# Mutations in a nanobody designed against TFB5

The target is general transcription and DNA repair factor IIH subunit TFB5: MVNVMKGVLVECDPAMKQFLLYLDETSALGKKFIIQDLDDTHVFILAEVVQILQERVGELMDQNSFPITQK

The starting nanobody, numbered sequentially along its chain, is: QWQLVESGGGLVQAGGSLRLSCTASGFTVSNHPMGWYRQTAGNEREWVAFIYPGGGTHYADSVKGRFTISRDNAKNTVYLQMNSLKPEDTAVYYCAAMRRSGGGLFYFAKYYWGQGTPVTVSS

Folding the sequences together gives this model.
């Protein structure tokens, strides 16, 4: 049996959650990737996007001038 | 080691009900997000429901109002109550445990799966 999983649960703080929503809304990764907005700290995303986020999040944040967290 | 055993699948008529069980060993179900997925031949595993350590739940649109995820912490078991079953619900159902993995800005779930329990809904 081939195990193919469409989505992966992601946990992050609320500021980073808003950043992911922004990337999805603007198609900054070239496509919509959020399968389900779950709550302030959880989102279900396409599995193929996980590696892109792991490798490029800092670059993407700088390019979009998105604040990470405010005190 | 983390293990999950599903049970409760079978053949049921459309409109009927079935309750699936997932008993965990090697970890405590209330400490991790738990979920149910389902799969038909030749397709990706489709998300059905999640339950979080705090008790919050989420459902796929296709099952909202018909399926309920719950857990019994004393038995270390997660349930999926399936009501108003349709032929489209026919699938192998998998229990999933989601262990936090990674670091930095994001934690991505590492998934642990049971062997699955088949459900057939006849018209």
């Amino acid at each position: 049996m081939v195990n193919v999983m469409k989505g992966v649960l992601v946990e992050c703080d609320p500021a980073m959650k808003q950043f992911l929503l922004y990337l999805d809304e603007t198609s900054a990764l070239g496509k919509k990737f959020i399968i389900q907005d779950l709550d302030d700290t959880h989102v279900f995303i396409l599995a193929e996007v996980v590696q892109i986020l792991q490798e490029r999040v800092g670059e993407l944040m700088d390019q979009n001038s998105f604040p990470i967290t405010q005190k | 080691q983390w293990q999950l055993v599903e049970s409760g699948g079978g053949l049921v008529q459309a409109g009927g009900s079935l309750r699936l069980s997932c008993t965990a060993s090697g970890f405590t179900v209330s400490n991790h997000p738990m979920g149910w997925y389902r799969q038909t031949a030749g397709n990706e595993r489709e998300w059905v429901a999640f339950i979080y350590p705090g008790g919050g739940t989420h459902y796929a649109d296709s099952v909202k109002g018909r399926f309920t995820i719950s857990r019994d912490n004393a038995k270390n078991t997660v349930y999926l109550q399936m009501n108003s079953l349709k032929p489209e619900d026919t699938a192998v159902y998998y229990c999933a445990a989601m262990r936090r993995s990674g670091g930095g800005l994001f934690y991505f779930a590492k998934y642990y799966w049971g062997q699955g329990t088949p459900v057939t809904v006849s018209s």

All structures and outcomes described here reflect how a prediction model sees the interface, and none is a laboratory measurement.

## Mutation to Gly100, Glu108 and Leu111

With glycine in place of Arg100, glutamate in place of Phe108 and leucine in place of Tyr111, the nanobody ranks lower than its parent sequence, the starting design. Its CDR3 loop loses a positive charge and two aromatic rings. Neither sequence is placed reliably on the target, so contacts cannot explain the result.

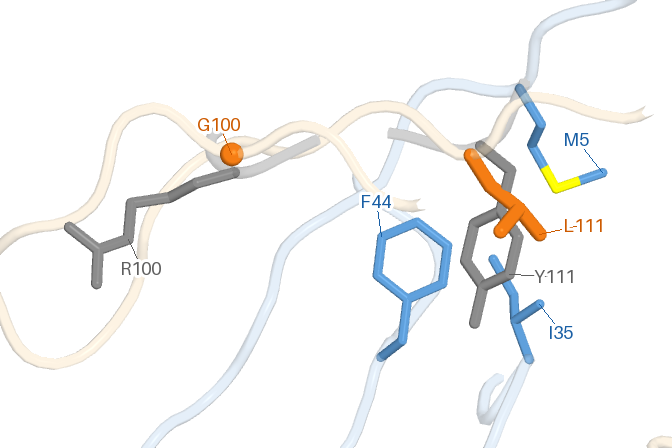
The nanobody's new Leu111 and Gly100 (orange) are shown with the superimposed old side chains (gray) and target Met5, Ile35 and Phe44 (blue). These views use one predicted model apiece and draw its polar contacts as dashes; the description keeps to bonds found in a majority of the models.

## Mutation to Tyr100 and Tyr106

Tyrosine in place of both Arg100 and Phe106 weakens predicted binding. CDR3 becomes more aromatic, but the nanobody's position remains uncertain.

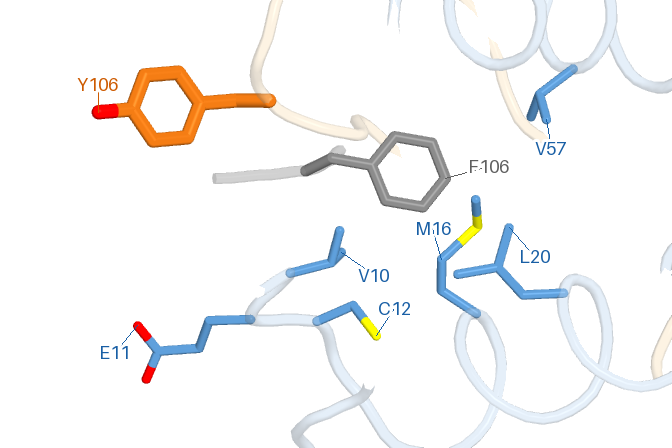
Tyrosine in place of nanobody Phe106 appears with target Val10, Met16, Leu20 and Val57.

## Mutation to Met106 and Gln108

A mutant with methionine in place of Phe106 and glutamine in place of Phe108 is predicted to bind worse. Two CDR3 rings give way to flexible chains, and no dependable interface emerges.

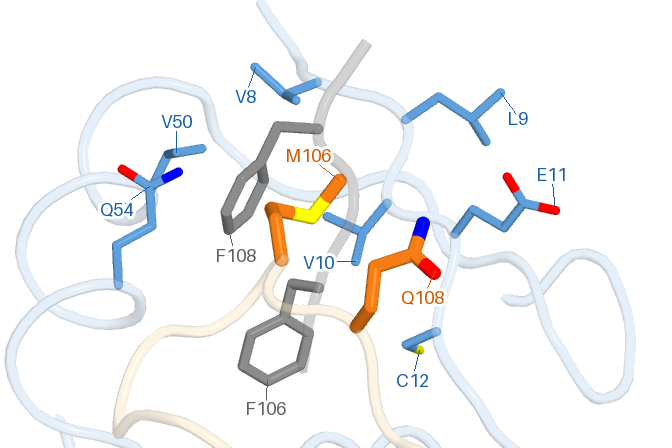
The nanobody's new Met106 and Gln108 appear with target Val8, Val10, Val50 and Gln54.

## Mutation to Phe107 and Arg111

Phenylalanine in place of Tyr107, with arginine in place of Tyr111, ranks lower. CDR3 sheds two hydroxyls and gains a positive charge, while its contacts stay unresolved.

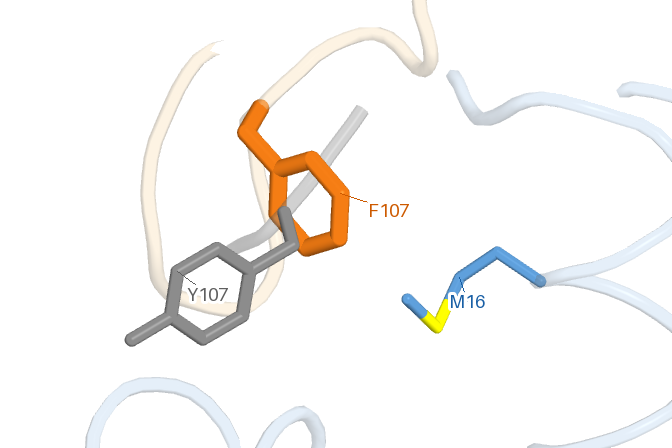
Phenylalanine in place of nanobody Tyr107 is shown with target Met16, the parent overlaid.

## Mutation to Asn52 and Ile107

Predicted binding is weaker with asparagine in place of Tyr52 and isoleucine in place of Tyr107. CDR2 and CDR3 each lose a ring, but the model is too uncertain to show which loss matters.

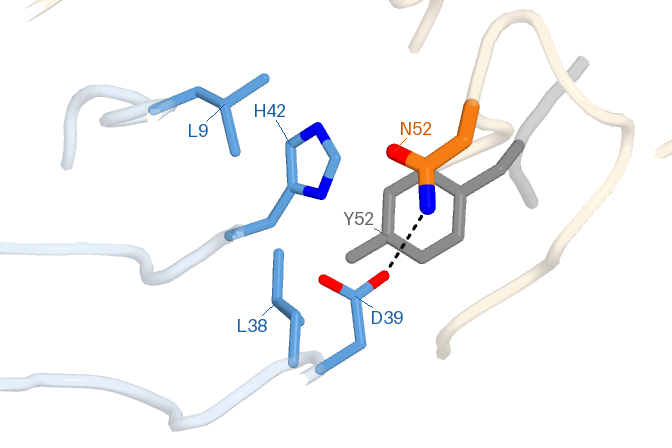
Asparagine in place of nanobody Tyr52 appears with target Leu9, Leu38, Asp39 and His42.

## Mutation to His52, Lys100 and Leu108

Histidine in place of Tyr52, lysine in place of Arg100 and leucine in place of Phe108 together rank lower. These fairly conservative mutations leave the nanobody without a clear placement.

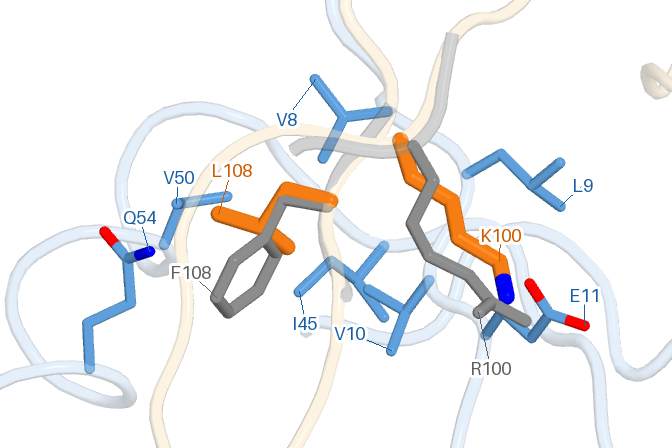
The nanobody's new Leu108 and Lys100 appear with target Val8, Val10, Glu11 and Val50.

## Mutation to Val106 and Gln107

With valine in place of Phe106 and glutamine in place of Tyr107, the nanobody is predicted to bind worse. Adjacent CDR3 side chains shrink, with no trustworthy contacts to interpret.

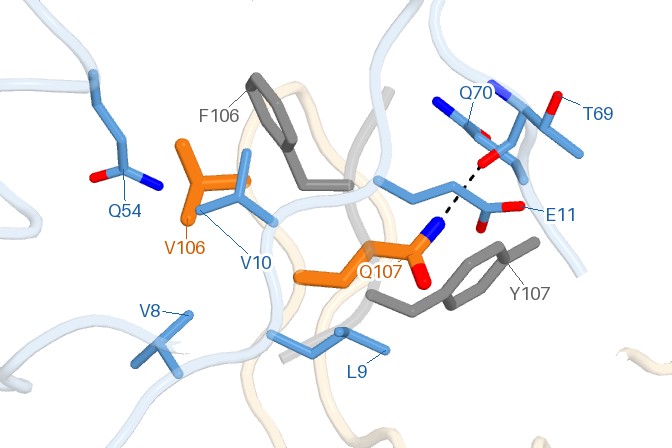
The nanobody's new Val106 and Gln107 appear with target Val8, Leu9, Val10 and Glu11.

## Mutation to Trp52 and Thr109

Tryptophan in place of Tyr52 and threonine in place of Ala109 give weaker predicted binding. Added bulk in CDR2 and CDR3 does not settle where the nanobody sits.

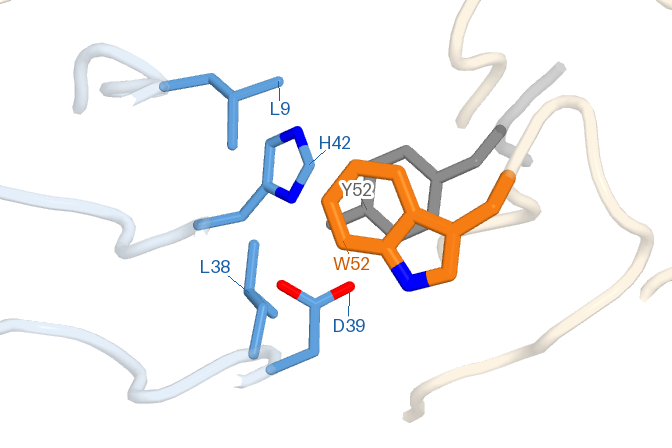
Tryptophan in place of nanobody Tyr52 appears with target Leu9, Leu38, Asp39 and His42.

## Mutation to Pro100 and Thr106

The mutant carrying proline in place of Arg100 and threonine in place of Phe106 ranks lower. Proline restricts the CDR3 backbone and threonine adds polarity, but their effects at the interface cannot be read.

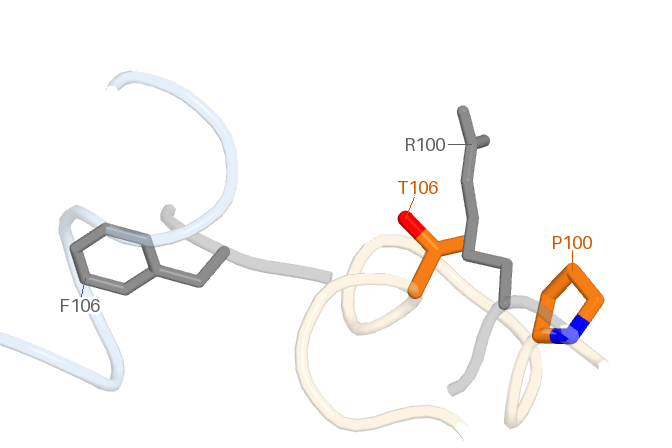
The nanobody's new Thr106 and Pro100 are overlaid with the parent, with no target residue near enough to draw.

## Mutation to Glu105 and Gln107

Predicted binding weakens with glutamate in place of Leu105 and glutamine in place of Tyr107. The middle of CDR3 becomes more polar, and the binding geometry stays in doubt.

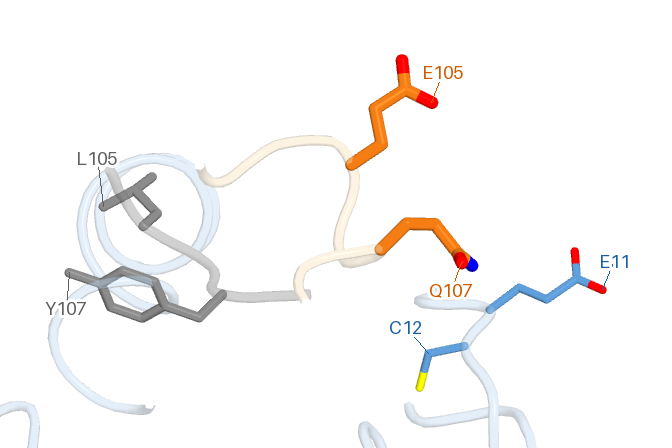
The nanobody's new Glu105 and Gln107 appear with target Glu11 and Cys12, the parent overlaid.

## Mutation to His52 and Ala100

A nanobody with histidine in place of Tyr52 and alanine in place of Arg100 is predicted to bind worse. CDR2 receives a smaller ring and CDR3 loses a charge, again without a credible pose.

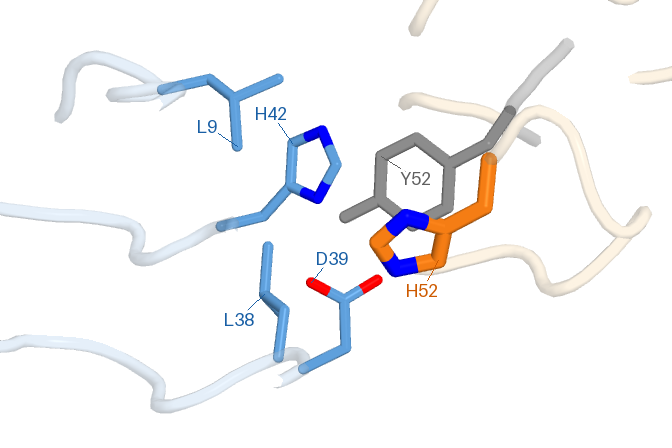
Histidine in place of nanobody Tyr52 appears with target Leu9, Leu38, Asp39 and His42.

## Mutation to Val106, Phe107 and Tyr108

Valine in place of Phe106, phenylalanine in place of Tyr107 and tyrosine in place of Phe108 together rank lower. No reliable contacts account for this CDR3 result, and the starting design remains the parent sequence.

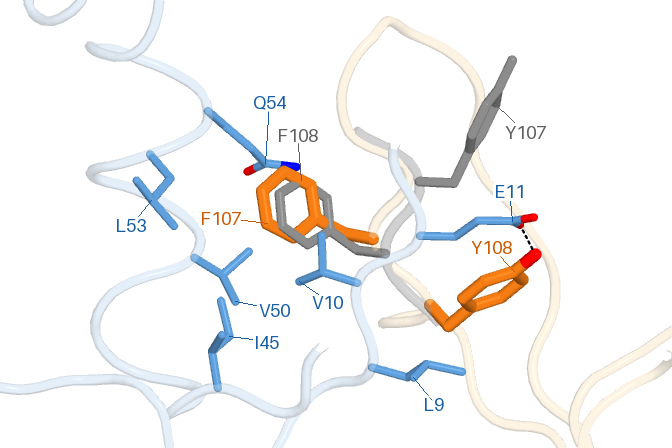
The nanobody's new Phe107 and Tyr108 appear with target Val10, Glu11, Val50 and Gln54.

## Mutation to Pro105 and Leu106

With proline in place of Leu105 and leucine in place of Phe106, the nanobody is predicted to bind better. Unlike its parent, it is placed firmly enough for contacts to be read. In CDR3, Pro105 rests against target Met16, Val57 and Met61, while Leu106 fits among target Cys12, Met16, Leu20 and Val57.

This hydrophobic patch, formed largely by the target's helices, suits nonpolar side chains. Proline may steady the loop, and leucine may fit where phenylalanine is too bulky, although the two contributions cannot be separated. This mutant becomes the parent sequence.

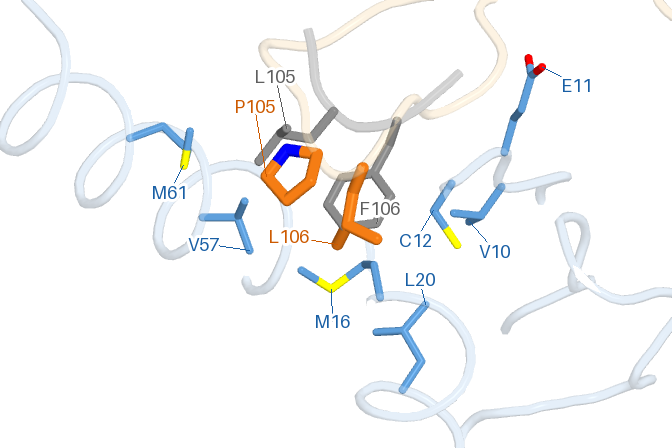
The nanobody's new Pro105 and Leu106 appear with target Cys12, Met16, Leu20, Val57 and Met61.

## Mutation to His100, Leu105 and Trp109

Histidine in place of Arg100, leucine in place of Pro105 and tryptophan in place of Ala109 make predicted binding far weaker. In the parent's CDR3, Arg100 forms a salt bridge with target Glu11, and Pro105 covers target Met16, Val57 and Met61. Nanobody Ala109 lies against target Leu9, and their backbones share a hydrogen bond.

The mutant has no dependable placement. Histidine, shorter and mostly neutral, probably cannot keep the salt bridge, leucine may loosen the loop, and tryptophan may crowd the backbone pairing. Any of these could be responsible, and none is carried forward.

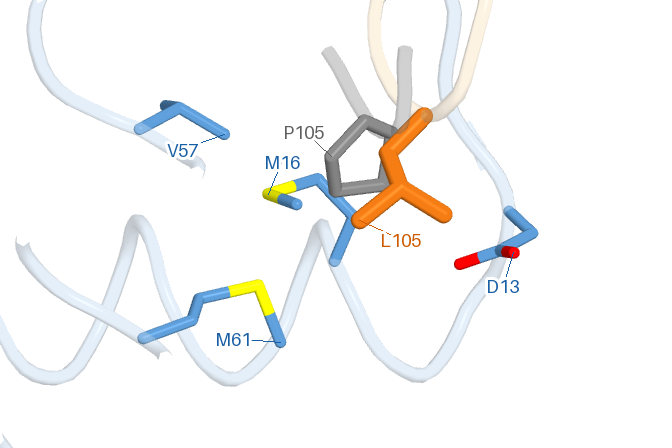
Leucine in place of nanobody Pro105 appears with target Asp13, Met16, Val57 and Met61.

## Mutation to Leu52, Asn58 and Asp111

The mutant with leucine in place of Tyr52, asparagine in place of His58 and aspartate in place of Tyr111 ranks far higher. In CDR2, Tyr52 touches target Leu9 and His42, whereas Leu52 meets Leu38, Asp39 and His42 on the target's strands. Nanobody Asn58 still leans on target Leu38 but lacks the hydrogen bond that His58 makes to that residue's backbone. In CDR3, Tyr111 contacts target Met5 and Val8 and hydrogen-bonds to the backbone of target Leu9, while Asp111 finds no lasting partner.

Elsewhere, framework Tyr37 gains contact with target Phe44. Nanobody Glu44 loses its salt bridge to target Lys6, and nanobody Pro105 parts from target Met61. With so much lost, the contacts do not readily explain the large gain. One possibility is that the smaller side chains let the nanobody settle differently against the strands. All three mutations pass into the parent sequence, with the credit undivided.

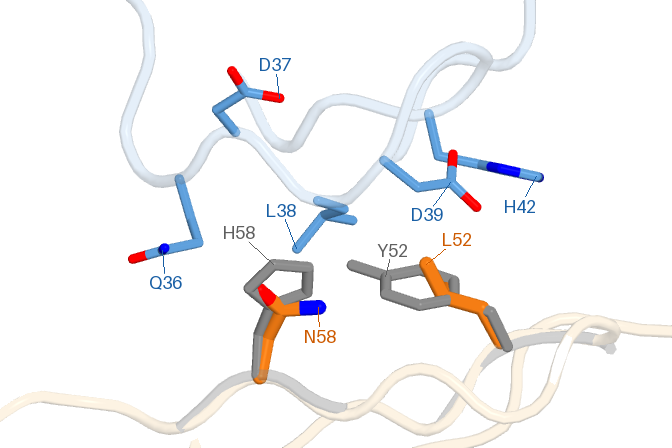
The nanobody's new Leu52 and Asn58 appear with target Gln36, Leu38, Asp39 and His42, the parent overlaid.

## Mutation to Thr58 and Arg98

With threonine in place of Asn58 and arginine in place of Met98, the nanobody is predicted to bind much worse. In the parent, Asn58 of CDR2 touches target Leu38 and Met98 of CDR3 touches target Leu9; the mutant can no longer be positioned with confidence. A charge beside the target's nonpolar Leu9 is plausibly costly, though branched threonine may also fit poorly. The parent sequence is kept.

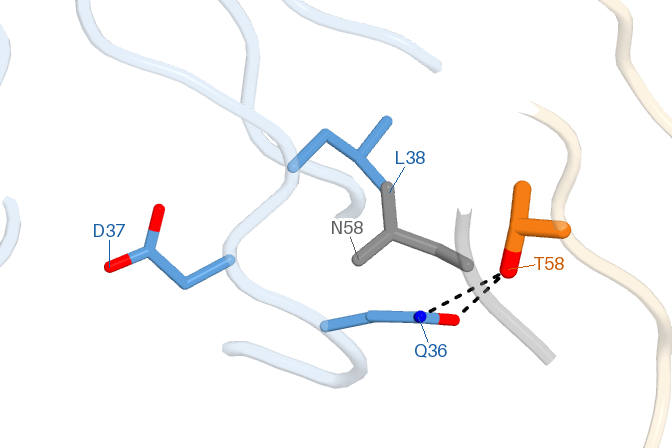
Threonine in place of nanobody Asn58 appears with target Gln36, Asp37 and Leu38.

## Mutation to Leu53, Ser58 and Val106

Leucine in place of Pro53, serine in place of Asn58 and valine in place of Leu106 together rank far lower. In CDR2, Pro53 only grazes target His42, and its replacement makes no consistent contact. Nanobody Ser58 merely brushes target Leu38, against which Asn58 packs. In CDR3, Leu106 reaches target Val10, Cys12, Met16, Leu20, Leu53 and Val57, of which Val106 keeps only Met16.

Nanobody Phe108 picks up target Leu53, while nanobody Leu52 loses target Leu38. Valine seems too short to fill the hydrophobic pocket, but the CDR2 mutations may share the cost. None is retained.

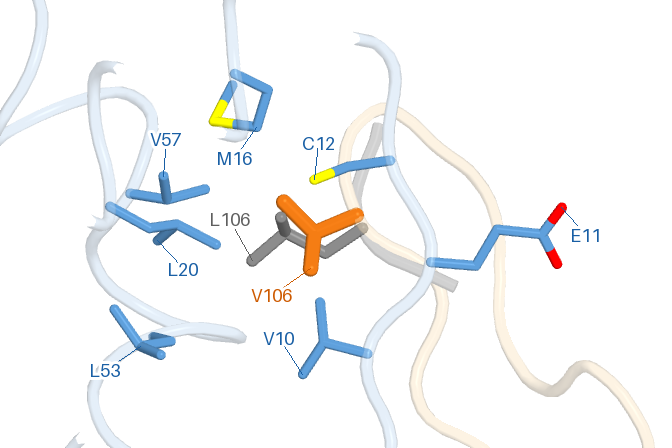
Valine in place of nanobody Leu106 appears with target Val10, Cys12, Met16, Leu20, Leu53 and Val57.

## What TFB5 asks of a binder

The best design overall carries the new residues Leu52, Asn58, Pro105, Leu106 and Asp111: QWQLVESGGGLVQAGGSLRLSCTASGFTVSNHPMGWYRQTAGNEREWVAFILPGGGTNYADSVKGRFTISRDNAKNTVYLQMNSLKPEDTAVYYCAAMRRSGGGPLYFAKDYWGQGTPVTVSS

It ranks far higher than the starting design, and its interface is predicted with moderate confidence.

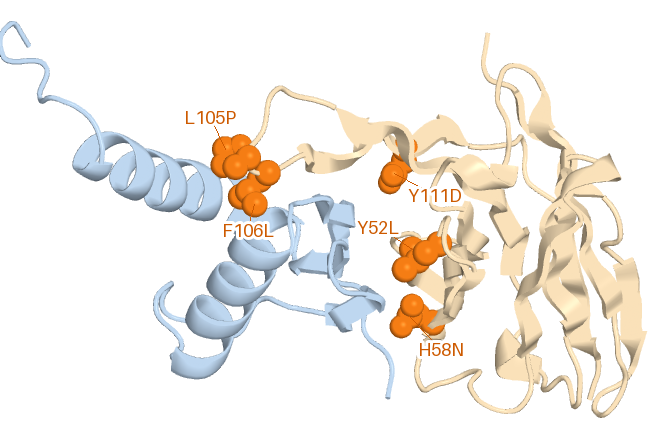
The whole final complex shows the target in pale blue and the nanobody in pale orange, with mutated side chains as orange spheres.

The predictions favor a CDR3 that brings nonpolar side chains to the target's helices. Proline at nanobody position 105 covers target Met16 and Val57, leucine at 106 fills the adjoining pocket, and phenylalanine at 108 lies against target Val8, Val10, Val50 and Gln54. The same loop pairs with a target strand, through backbone hydrogen bonds from Tyr107 to target Glu11 and from Ala109 to target Leu9. A long, positive side chain at nanobody position 100 complements target Glu11.

The modelled interface also covers the target's strands with mostly hydrophobic groups. Nanobody Pro33, Phe50 and Met98 meet target Leu9, and nanobody Tyr37, Trp47 and Phe50 meet target Phe44. Near target Leu38, the predictions prefer nanobody Leu52 and Asn58 to the original rings, at least when accompanied by Asp111, which needs no steady contact of its own.

What to avoid is less certain, because every mutant combines mutations. The predictions disfavor combinations that shorten nanobody Leu106, replace Pro105 or Arg100, exchange Asn58 for serine or threonine, or bring charge at position 98 or bulk at position 109 against the target's Leu9.